# Designing a minibinder for a Microvirus nonstructural protein

The site on this Microvirus nonstructural protein posed a problem of mixed chemistry. Its strands and loops placed acidic and basic side chains beside small hydrophobic patches, so a binder had to cover nonpolar surface without stranding the neighboring charges.

Target sequence: MIFDVYSIRDVKSGYSLPITEMNDAVAMRNFANAVNKEGSIYNTHAKDFSLYRIGNFDSENGILEDDIPQLVCEAYSLLEEKE

Starting binder, 92 residues: MSLKRLLKRFFVRFVKLAEEKFEDQAVKVAHRFISEALQHMKEDPSSVNVDELVKKAKEVAKERPELSDKTIEEMAKFLKKMLKKALKELSQ

Predicted starting complex, target first:
Amino acid sequence: MIFDVYSIRDVKSGYSLPITEMNDAVAMRNFANAVNKEGSIYNTHAKDFSLYRIGNFDSENGILEDDIPQLVCEAYSLLEEKE
Amino acid sequence: MSLKRLLKRFFVRFVKLAEEKFEDQAVKVAHRFISEALQHMKEDPSSVNVDELVKKAKEVAKERPELSDKTIEEMAKFLKKMLKKALKELSQ
Repeated sequence: MIFDVYSIRDVKSGYSLPITEMNDAVAMRNFANAVNKEGSIYNTHAKDFSLYRIGNFDSENGILEDDIPQLVCEAYSLLEEKE
Repeated sequence: MSLKRLLKRFFVRFVKLAEEKFEDQAVKVAHRFISEALQHMKEDPSSVNVDELVKKAKEVAKERPELSDKTIEEMAKFLKKMLKKALKELSQ
């Protein structure tokens, strides 16, 4: 099975440790949960963070393949306005 | 050098230069559009319109109240220069 590899980029400190997700939609959903967790840095400093896809991982053969980082979404675009 | 490896070299180099020249929110915009442009160059270099990409980058940057018009124009000139350099090297 091929997973995509993601990293959260902080403009101030660089890329997070990579994580794997099934596809962009799952990665975005998980990132949105982190962005909307009250008090998290992704919530309080959302303008600094972006989700990038940086490669793929073949879980059957153990092959990791890199790519040019590709923007999936901006953290601030995922913020839910709570009144 | 393979196309992917060459474009990754451009990506790392262009982002590093942006980080040396610009404040955080401008770097974030530049990083996004360098990434987008080099991805398009990987898929089809002849389809890349630098002026259109730079125009879009300026529009996105203007949504950020932190960025002055001067900074946005300097970032736009930087992007145009870097992306034209990449396209020229790909044509060799």

All structures and binding outcomes here were predicted by computer, and none was measured. Each candidate carried several binder mutations and was compared with the parent, the best design up to that point.

## The acidic loop and the first helix

The first candidate had isoleucine in place of Lys8, glutamine in place of Arg32 and lysine in place of Glu59, and was a predicted improvement on the starting design. Lys8 had paired with target Asp66. Ile8 instead lay against target Asp67 and Ile68, while binder Arg5 took up the salt bridge, so nonpolar contact was plausibly added without abandoning the acid. Gln32 still touched target Leu71, and position 59 stayed clear of the target. All three mutations were carried forward.

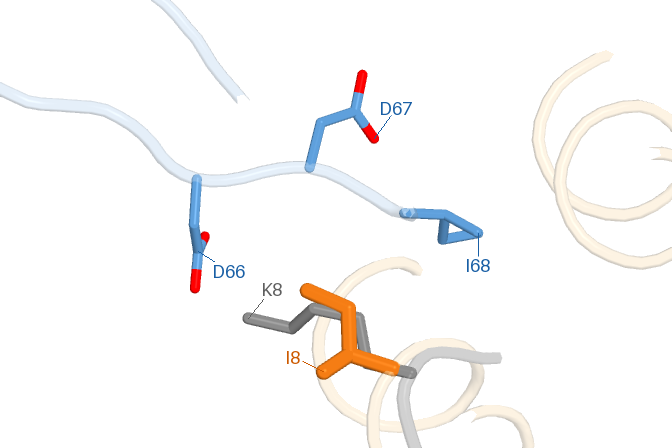
Isoleucine in place of Lys8 near target Asp66, Asp67 and Ile68, with the old side chain gray, the new one orange and target residues blue. Here and below, any dashes link polar atoms that lie close in one sampled model; the description keeps to bonds found in a majority of the models.

## The second helix across the strands

With glutamate in place of Lys28, lysine in place of His31, asparagine in place of Gln39 and serine in place of Arg64, predicted affinity fell. Lys28 had formed a salt bridge with target Glu74 and a hydrogen bond to the target Lys47 backbone. Glu28 did neither. Lys31 took over Glu74, but the binder shifted and its Asp24 left target Val11 and Lys12, suggesting that the relocated charge was a poor substitute.

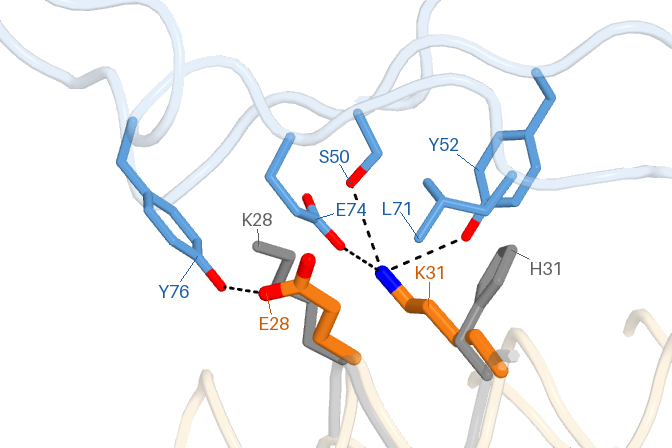
Glutamate in place of Lys28 and lysine in place of His31, with target Ser50, Tyr52, Leu71, Glu74 and Tyr76.

A candidate with asparagine in place of Gln25, tyrosine in place of Val27 and arginine in place of Lys42 was modelled as a much weaker binder. It could not be placed reliably. Val27 had rested against target Val11, where a tyrosine ring may have been too bulky, and Asn25 may have fallen short of Gln25's hydrogen bonds to target Lys47 and Asp48.

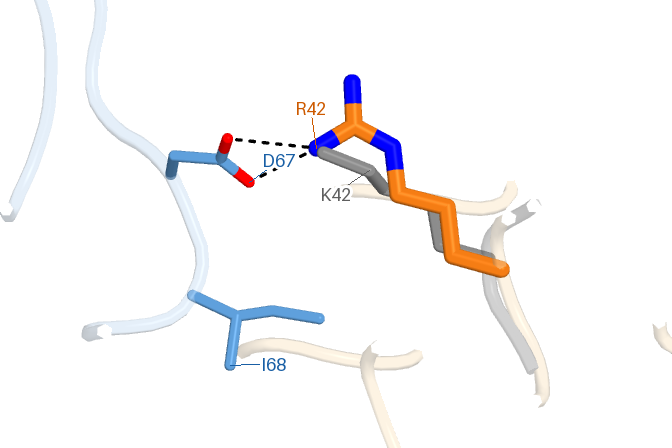
Arginine in place of Lys42, with target Asp67 and Ile68.

Arginine in place of Lys4, glutamate in place of Asp24 and tyrosine in place of Lys28 seemed highly unfavorable to predicted binding. No dependable pose emerged. Two of these mutations preserved charge, whereas tyrosine could not reproduce Lys28's salt bridge to target Glu74. Even Glu24, however, might have fitted poorly beside target Val11 and Lys12.

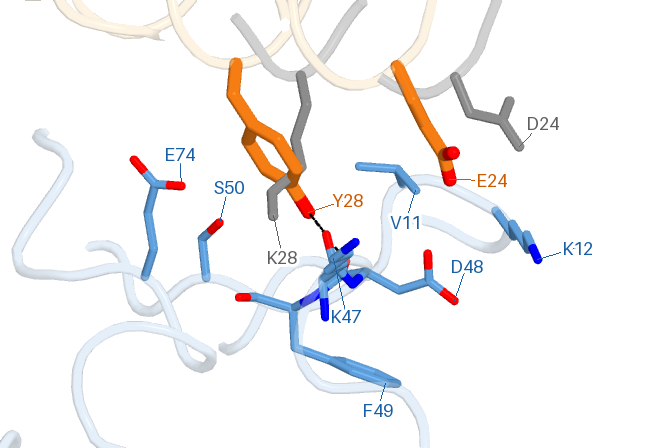
Tyrosine in place of Lys28 and glutamate in place of Asp24, with target Val11, Lys12, Lys47, Asp48 and Glu74.

Lysine in place of Ile8, methionine in place of Lys28, alanine in place of His31 and arginine in place of Gln32 gave a predicted regression. Met28 kept nonpolar contact with target Val11 but lost lysine's polar bonds. Ala31 hardly reached target Arg9 and Tyr52, which histidine had covered and hydrogen-bonded. Lys8 regained target Asp66 as binder Arg5 lost it, apparently a mere exchange.

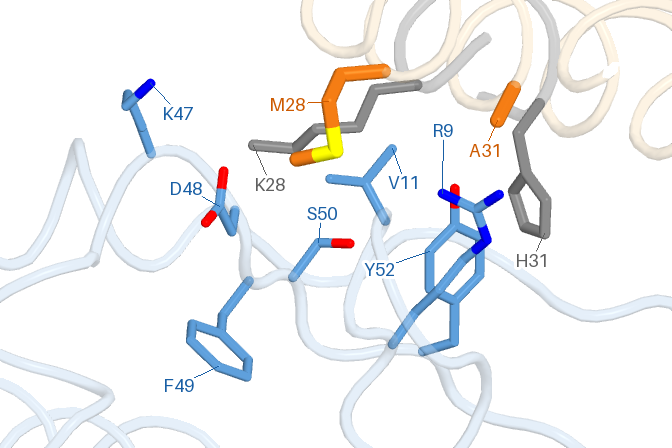
Methionine in place of Lys28 and alanine in place of His31, with target Arg9, Val11, Lys47, Asp48 and Tyr52.

The next candidate took leucine in place of Phe10, methionine in place of Gln25 and leucine in place of His31, and its computed affinity rose. Met25 traded hydrogen bonds for packing against target Val11, Lys47 and Asp48. Leu31 gave up hydrogen bonds to target Arg9, Tyr15 and Tyr52 but still covered Arg9 and Tyr52, suggesting that filling this space mattered more than polarity. Position 10 made no lasting contact. This became the parent.

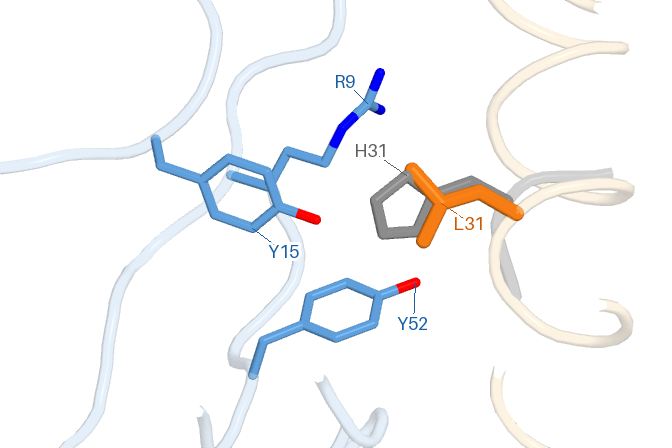
Leucine in place of His31, with target Arg9, Tyr15 and Tyr52.

## The flanks of the site

Set against this parent, a candidate with tyrosine in place of Arg5, arginine in place of Phe11, arginine in place of Asp24 and tryptophan in place of Gln39 was predicted to bind far more weakly. Its placement was uncertain. Phe11 had covered target Ile68 and Pro69, a nonpolar patch ill suited to arginine, and Tyr5 could not keep the salt bridge to target Asp66.

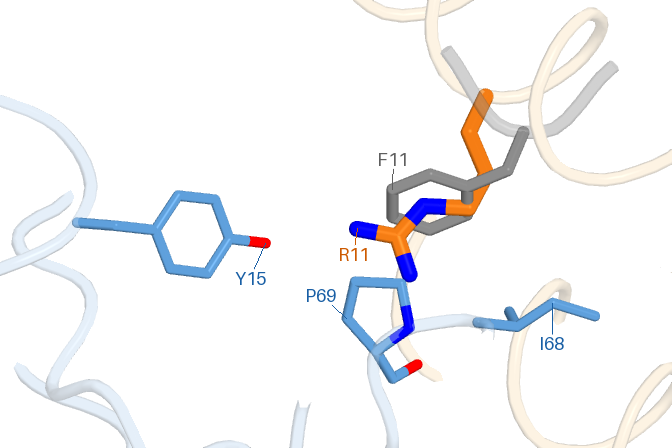
Arginine in place of Phe11, with target Tyr15, Ile68 and Pro69.

Glutamine in place of Glu19, lysine in place of Asp24 and aspartate in place of Met25 appeared very damaging to modelled binding. The pose was unresolved, but the chemistry suggested mismatches. Gln19 lacked the charge that had paired with target Arg9, Lys24 put a positive charge near target Lys12, and Asp25 put an acid where methionine had met target Asp48.

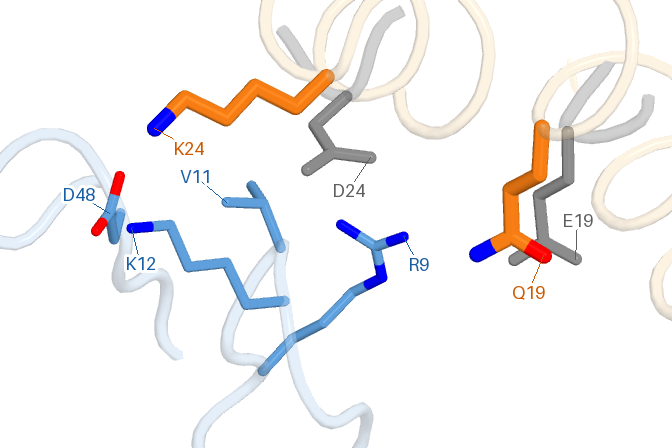
Lysine in place of Asp24 and glutamine in place of Glu19, with target Arg9, Val11, Lys12 and Asp48.

Lysine in place of Gln39, glycine in place of Glu63, leucine in place of Arg64 and aspartate in place of Ser68 brought essentially no predicted change. Lys39 stayed against target Gln70 and added a salt bridge to target Asp67, while Leu64 lost arginine's contact with target Tyr76. These effects may have cancelled or simply been small. The parent was retained.

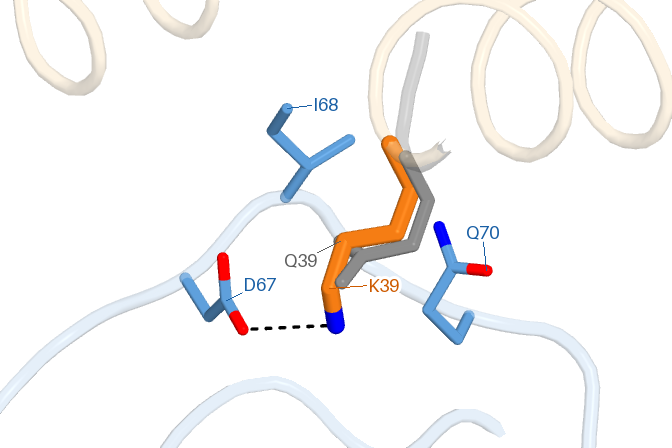
Lysine in place of Gln39, with target Asp67, Ile68 and Gln70.

With phenylalanine in place of Asp24, valine in place of Lys28 and threonine in place of Lys42, expected affinity dropped steeply. No binding mode was trustworthy. The lysines had paired with target Glu74 and Asp67, respectively, and their short, neutral replacements presumably left the second helix poorly anchored.

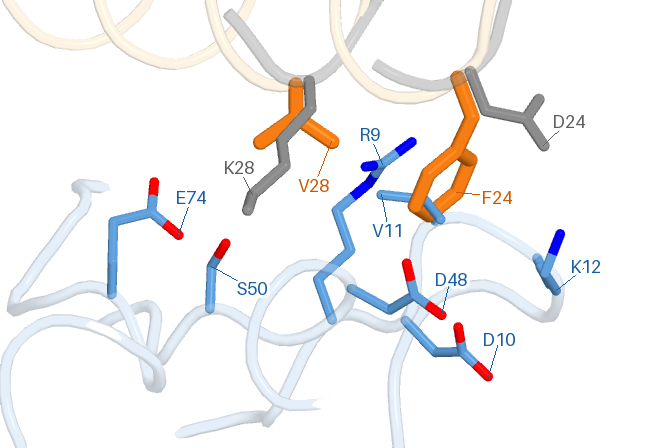
Valine in place of Lys28 and phenylalanine in place of Asp24, with target Arg9, Val11, Lys12, Asp48 and Glu74.

The candidate with glutamate in place of Lys28, methionine in place of Leu38 and phenylalanine in place of Glu66 was a far weaker binder in the model. Glu28 found a salt bridge with target Arg9, and Met38 made fuller contact with target Ile68, while position 66 still only grazed the target. These gains apparently could not replace Lys28's bonds to target Glu74 and the Lys47 backbone.

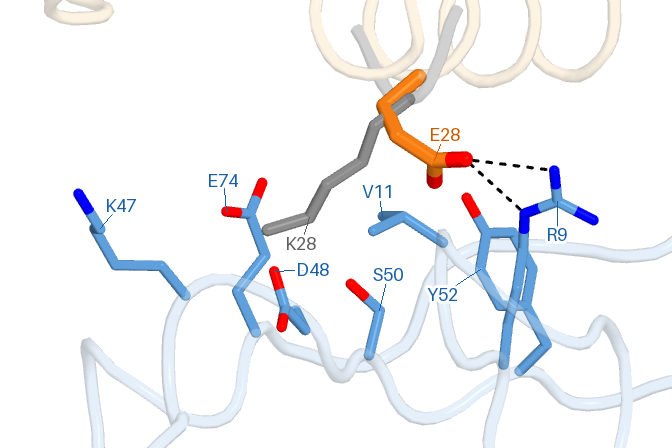
Glutamate in place of Lys28, with target Arg9, Val11, Lys47 and Glu74.

Glutamate in place of Met25, histidine in place of Gln32, lysine in place of Gln39 and proline in place of Arg64 looked strongly unfavorable to computed binding. Glu25 lost nearly all of methionine's packing, and Pro64 left target Tyr76. Lys39 now sat near the like charge of target Arg53. Since Lys39 and loss of Arg64 had been tolerated together earlier, Glu25 was a reasonable suspect, though proline might also have strained its loop.

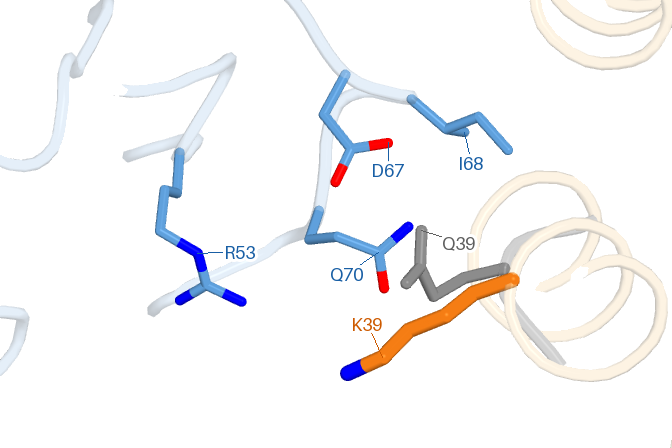
Lysine in place of Gln39, with target Arg53, Asp67, Ile68 and Gln70.

Proline in place of Glu19, glutamate in place of Asp24 and arginine in place of Leu38 produced a large predicted regression. The model found no convincing arrangement. Proline removed the partner of target Arg9 and probably disturbed the first helix, while Arg38 brought a charge toward the nonpolar target Ile68.

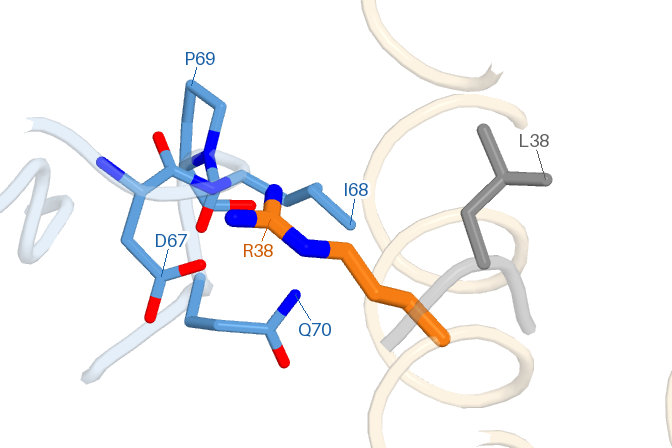
Arginine in place of Leu38, with target Asp67, Ile68, Pro69 and Gln70.

## The stretch from target Asp66 to Leu71 and its neighbors

When the binder received phenylalanine in place of Leu7, valine in place of Met25, asparagine in place of Ser35 and arginine in place of Gln39, modelled affinity fell sharply. Its position was left in doubt. Ser35 had hydrogen-bonded to the target Pro69 backbone and, through its own backbone, to target Gln70. So close an approach may have left no room for asparagine, and Phe7 may have crowded target Ile68.

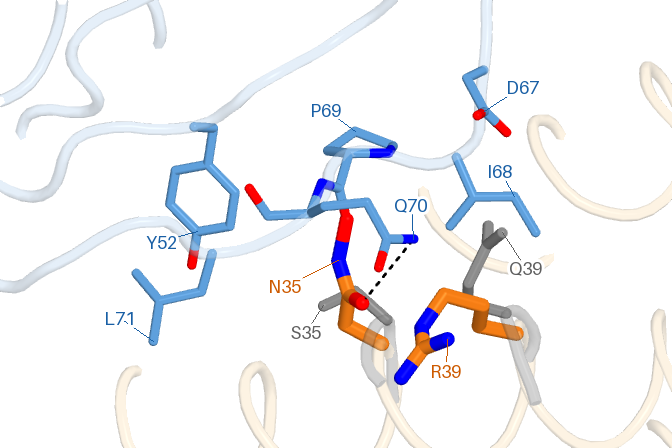
Asparagine in place of Ser35 and arginine in place of Gln39, with target Tyr52, Ile68, Pro69, Gln70 and Leu71.

A candidate bearing tryptophan in place of Lys28, tryptophan in place of Leu31 and isoleucine in place of Gln32 was expected to bind much less well. It had no credible pose. Two large rings probably overfilled the space beside target Val11, Arg9 and Tyr52, and Lys28's salt bridge was again impossible.

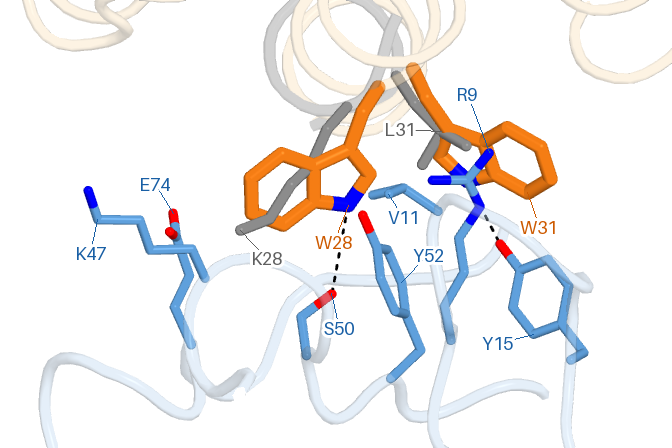
Tryptophan in place of both Lys28 and Leu31, with target Arg9, Val11, Tyr15, Tyr52 and Glu74.

Asparagine in place of Arg9, glutamine in place of Val15, leucine in place of Ala30 and glycine in place of Ser35 seemed favorable to predicted binding. Binder Gln15 reached target Tyr15, which valine had not, lying against it and forming a hydrogen bond. Gly35 lost serine's bond to target Pro69 but kept the backbone bond to target Gln70, perhaps letting the helix settle closer. Binder positions 9 and 30 made no steady contact, and Met25 and Leu31 lost some packing. The mutations could not be credited separately, and all passed into the new parent.

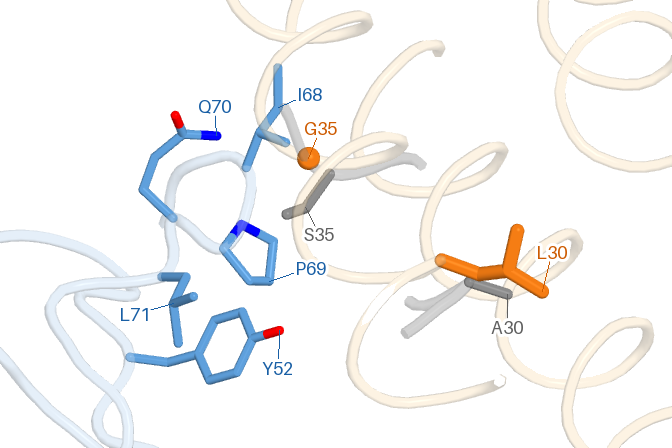
Glycine in place of Ser35 and leucine in place of Ala30, with target Tyr52, Ile68, Pro69, Gln70 and Leu71.

Tyrosine in place of Arg5, leucine in place of Met25 and asparagine in place of Gln39 amounted to a predicted step back. Tyr5 only brushed target Asp66, making the lost salt bridge the likeliest cause. Leu25 gave up an already faint contact, and Asn39 still met target Gln70.

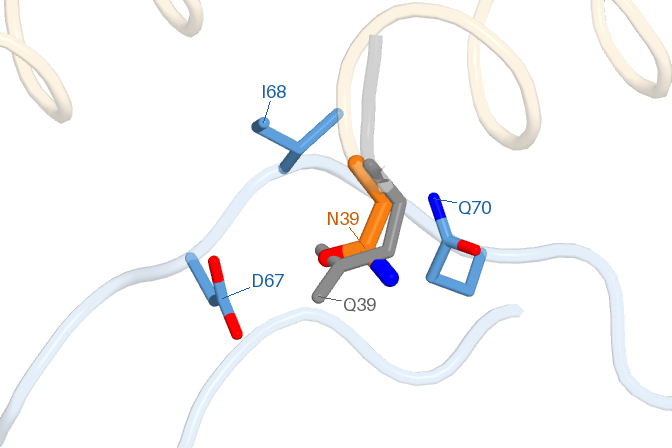
Asparagine in place of Gln39, with target Asp67, Ile68 and Gln70.

With tyrosine in place of Leu31, asparagine in place of Gly35 and asparagine in place of Gln39, computed affinity declined greatly. The complex could not be modelled with confidence. Asn39 had previously allowed a pose, so crowding by Tyr31 at target Arg9, or by Asn35 at target Gln70, seemed more probable.

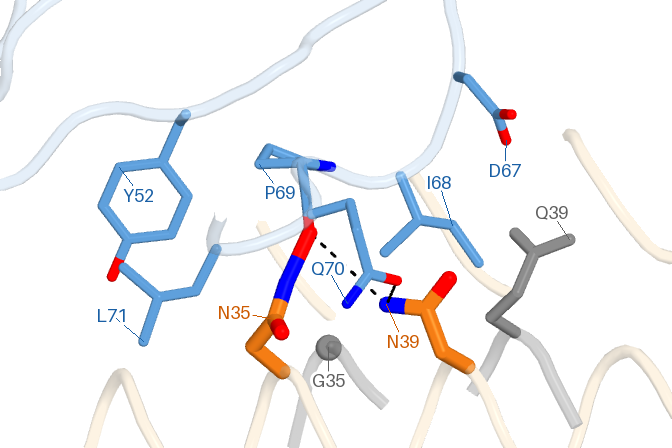
Asparagine in place of both Gly35 and Gln39, with target Tyr52, Ile68, Pro69, Gln70 and Leu71.

The candidate with tyrosine in place of Arg5, serine in place of Gln32 and arginine in place of Lys42 was a weaker predicted binder. Ser32 kept target Leu71, and Arg42 preserved lysine's contacts with target Asp67 and Ile68. The clearest loss was again the salt bridge from position 5 to target Asp66.

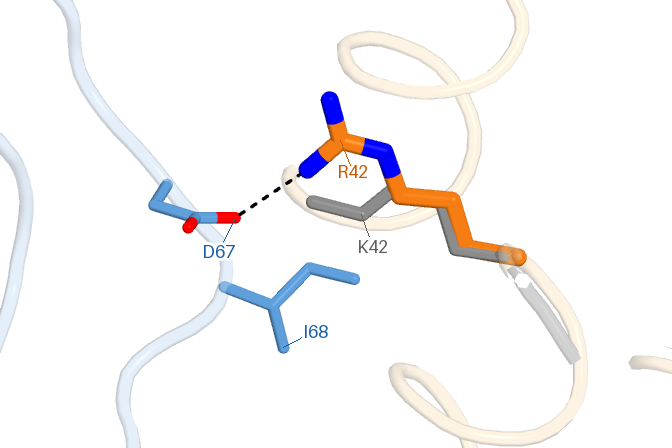
Arginine in place of Lys42, with target Asp67 and Ile68.

## The whole interface

The best design was the candidate that introduced Asn9, Gln15, Leu30 and Gly35, inheriting Ile8, Leu10, Met25, Leu31, Gln32 and Lys59. It had a confidently modelled interface and was predicted to bind far better than the start.

Final binder: MSLKRLLINLFVRFQKLAEEKFEDMAVKVLLQFIGEALQHMKEDPSSVNVDELVKKAKKVAKERPELSDKTIEEMAKFLKKMLKKALKELSQ

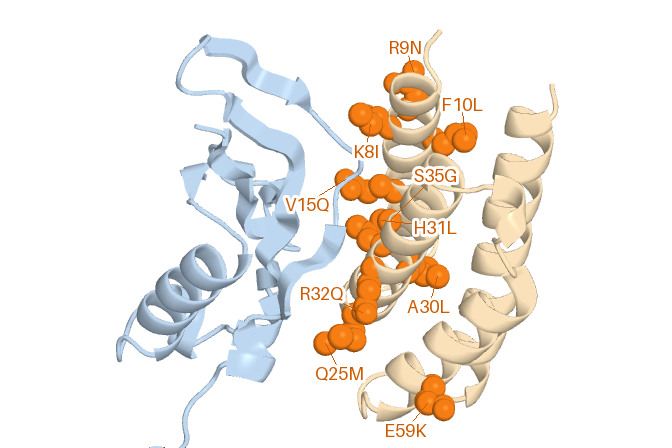
The final complex, with the target pale blue, the binder pale orange and side chains that differ from the start as orange spheres.

Although no mutation was tested alone, the predictions favored a nonpolar contact patch bordered by matched charges. Binder Leu7, Ile8, Phe11 and Leu38 surrounded target Ile68 and Pro69, while Lys4, Arg5 and Lys42 met the target acids Glu65, Asp66 and Asp67. Across the site, binder Glu19 and Asp24 paired with target Arg9 and Lys12, and Lys28 linked target Glu74, Val11 and the Lys47 backbone. Every candidate that replaced Asp24 or Lys28 was predicted to bind less well.

The predictions also favored a medium-sized side chain such as leucine at binder position 31, glycine or serine at 35, and glutamine at 15, facing target Tyr15. Positions 32 and 39 kept their contacts with varied side chains. They argued against large aromatics at 28 or 31, asparagine at 35, acids at 25, arginine facing target Ile68 from 11 or 38, and tyrosine in place of Arg5.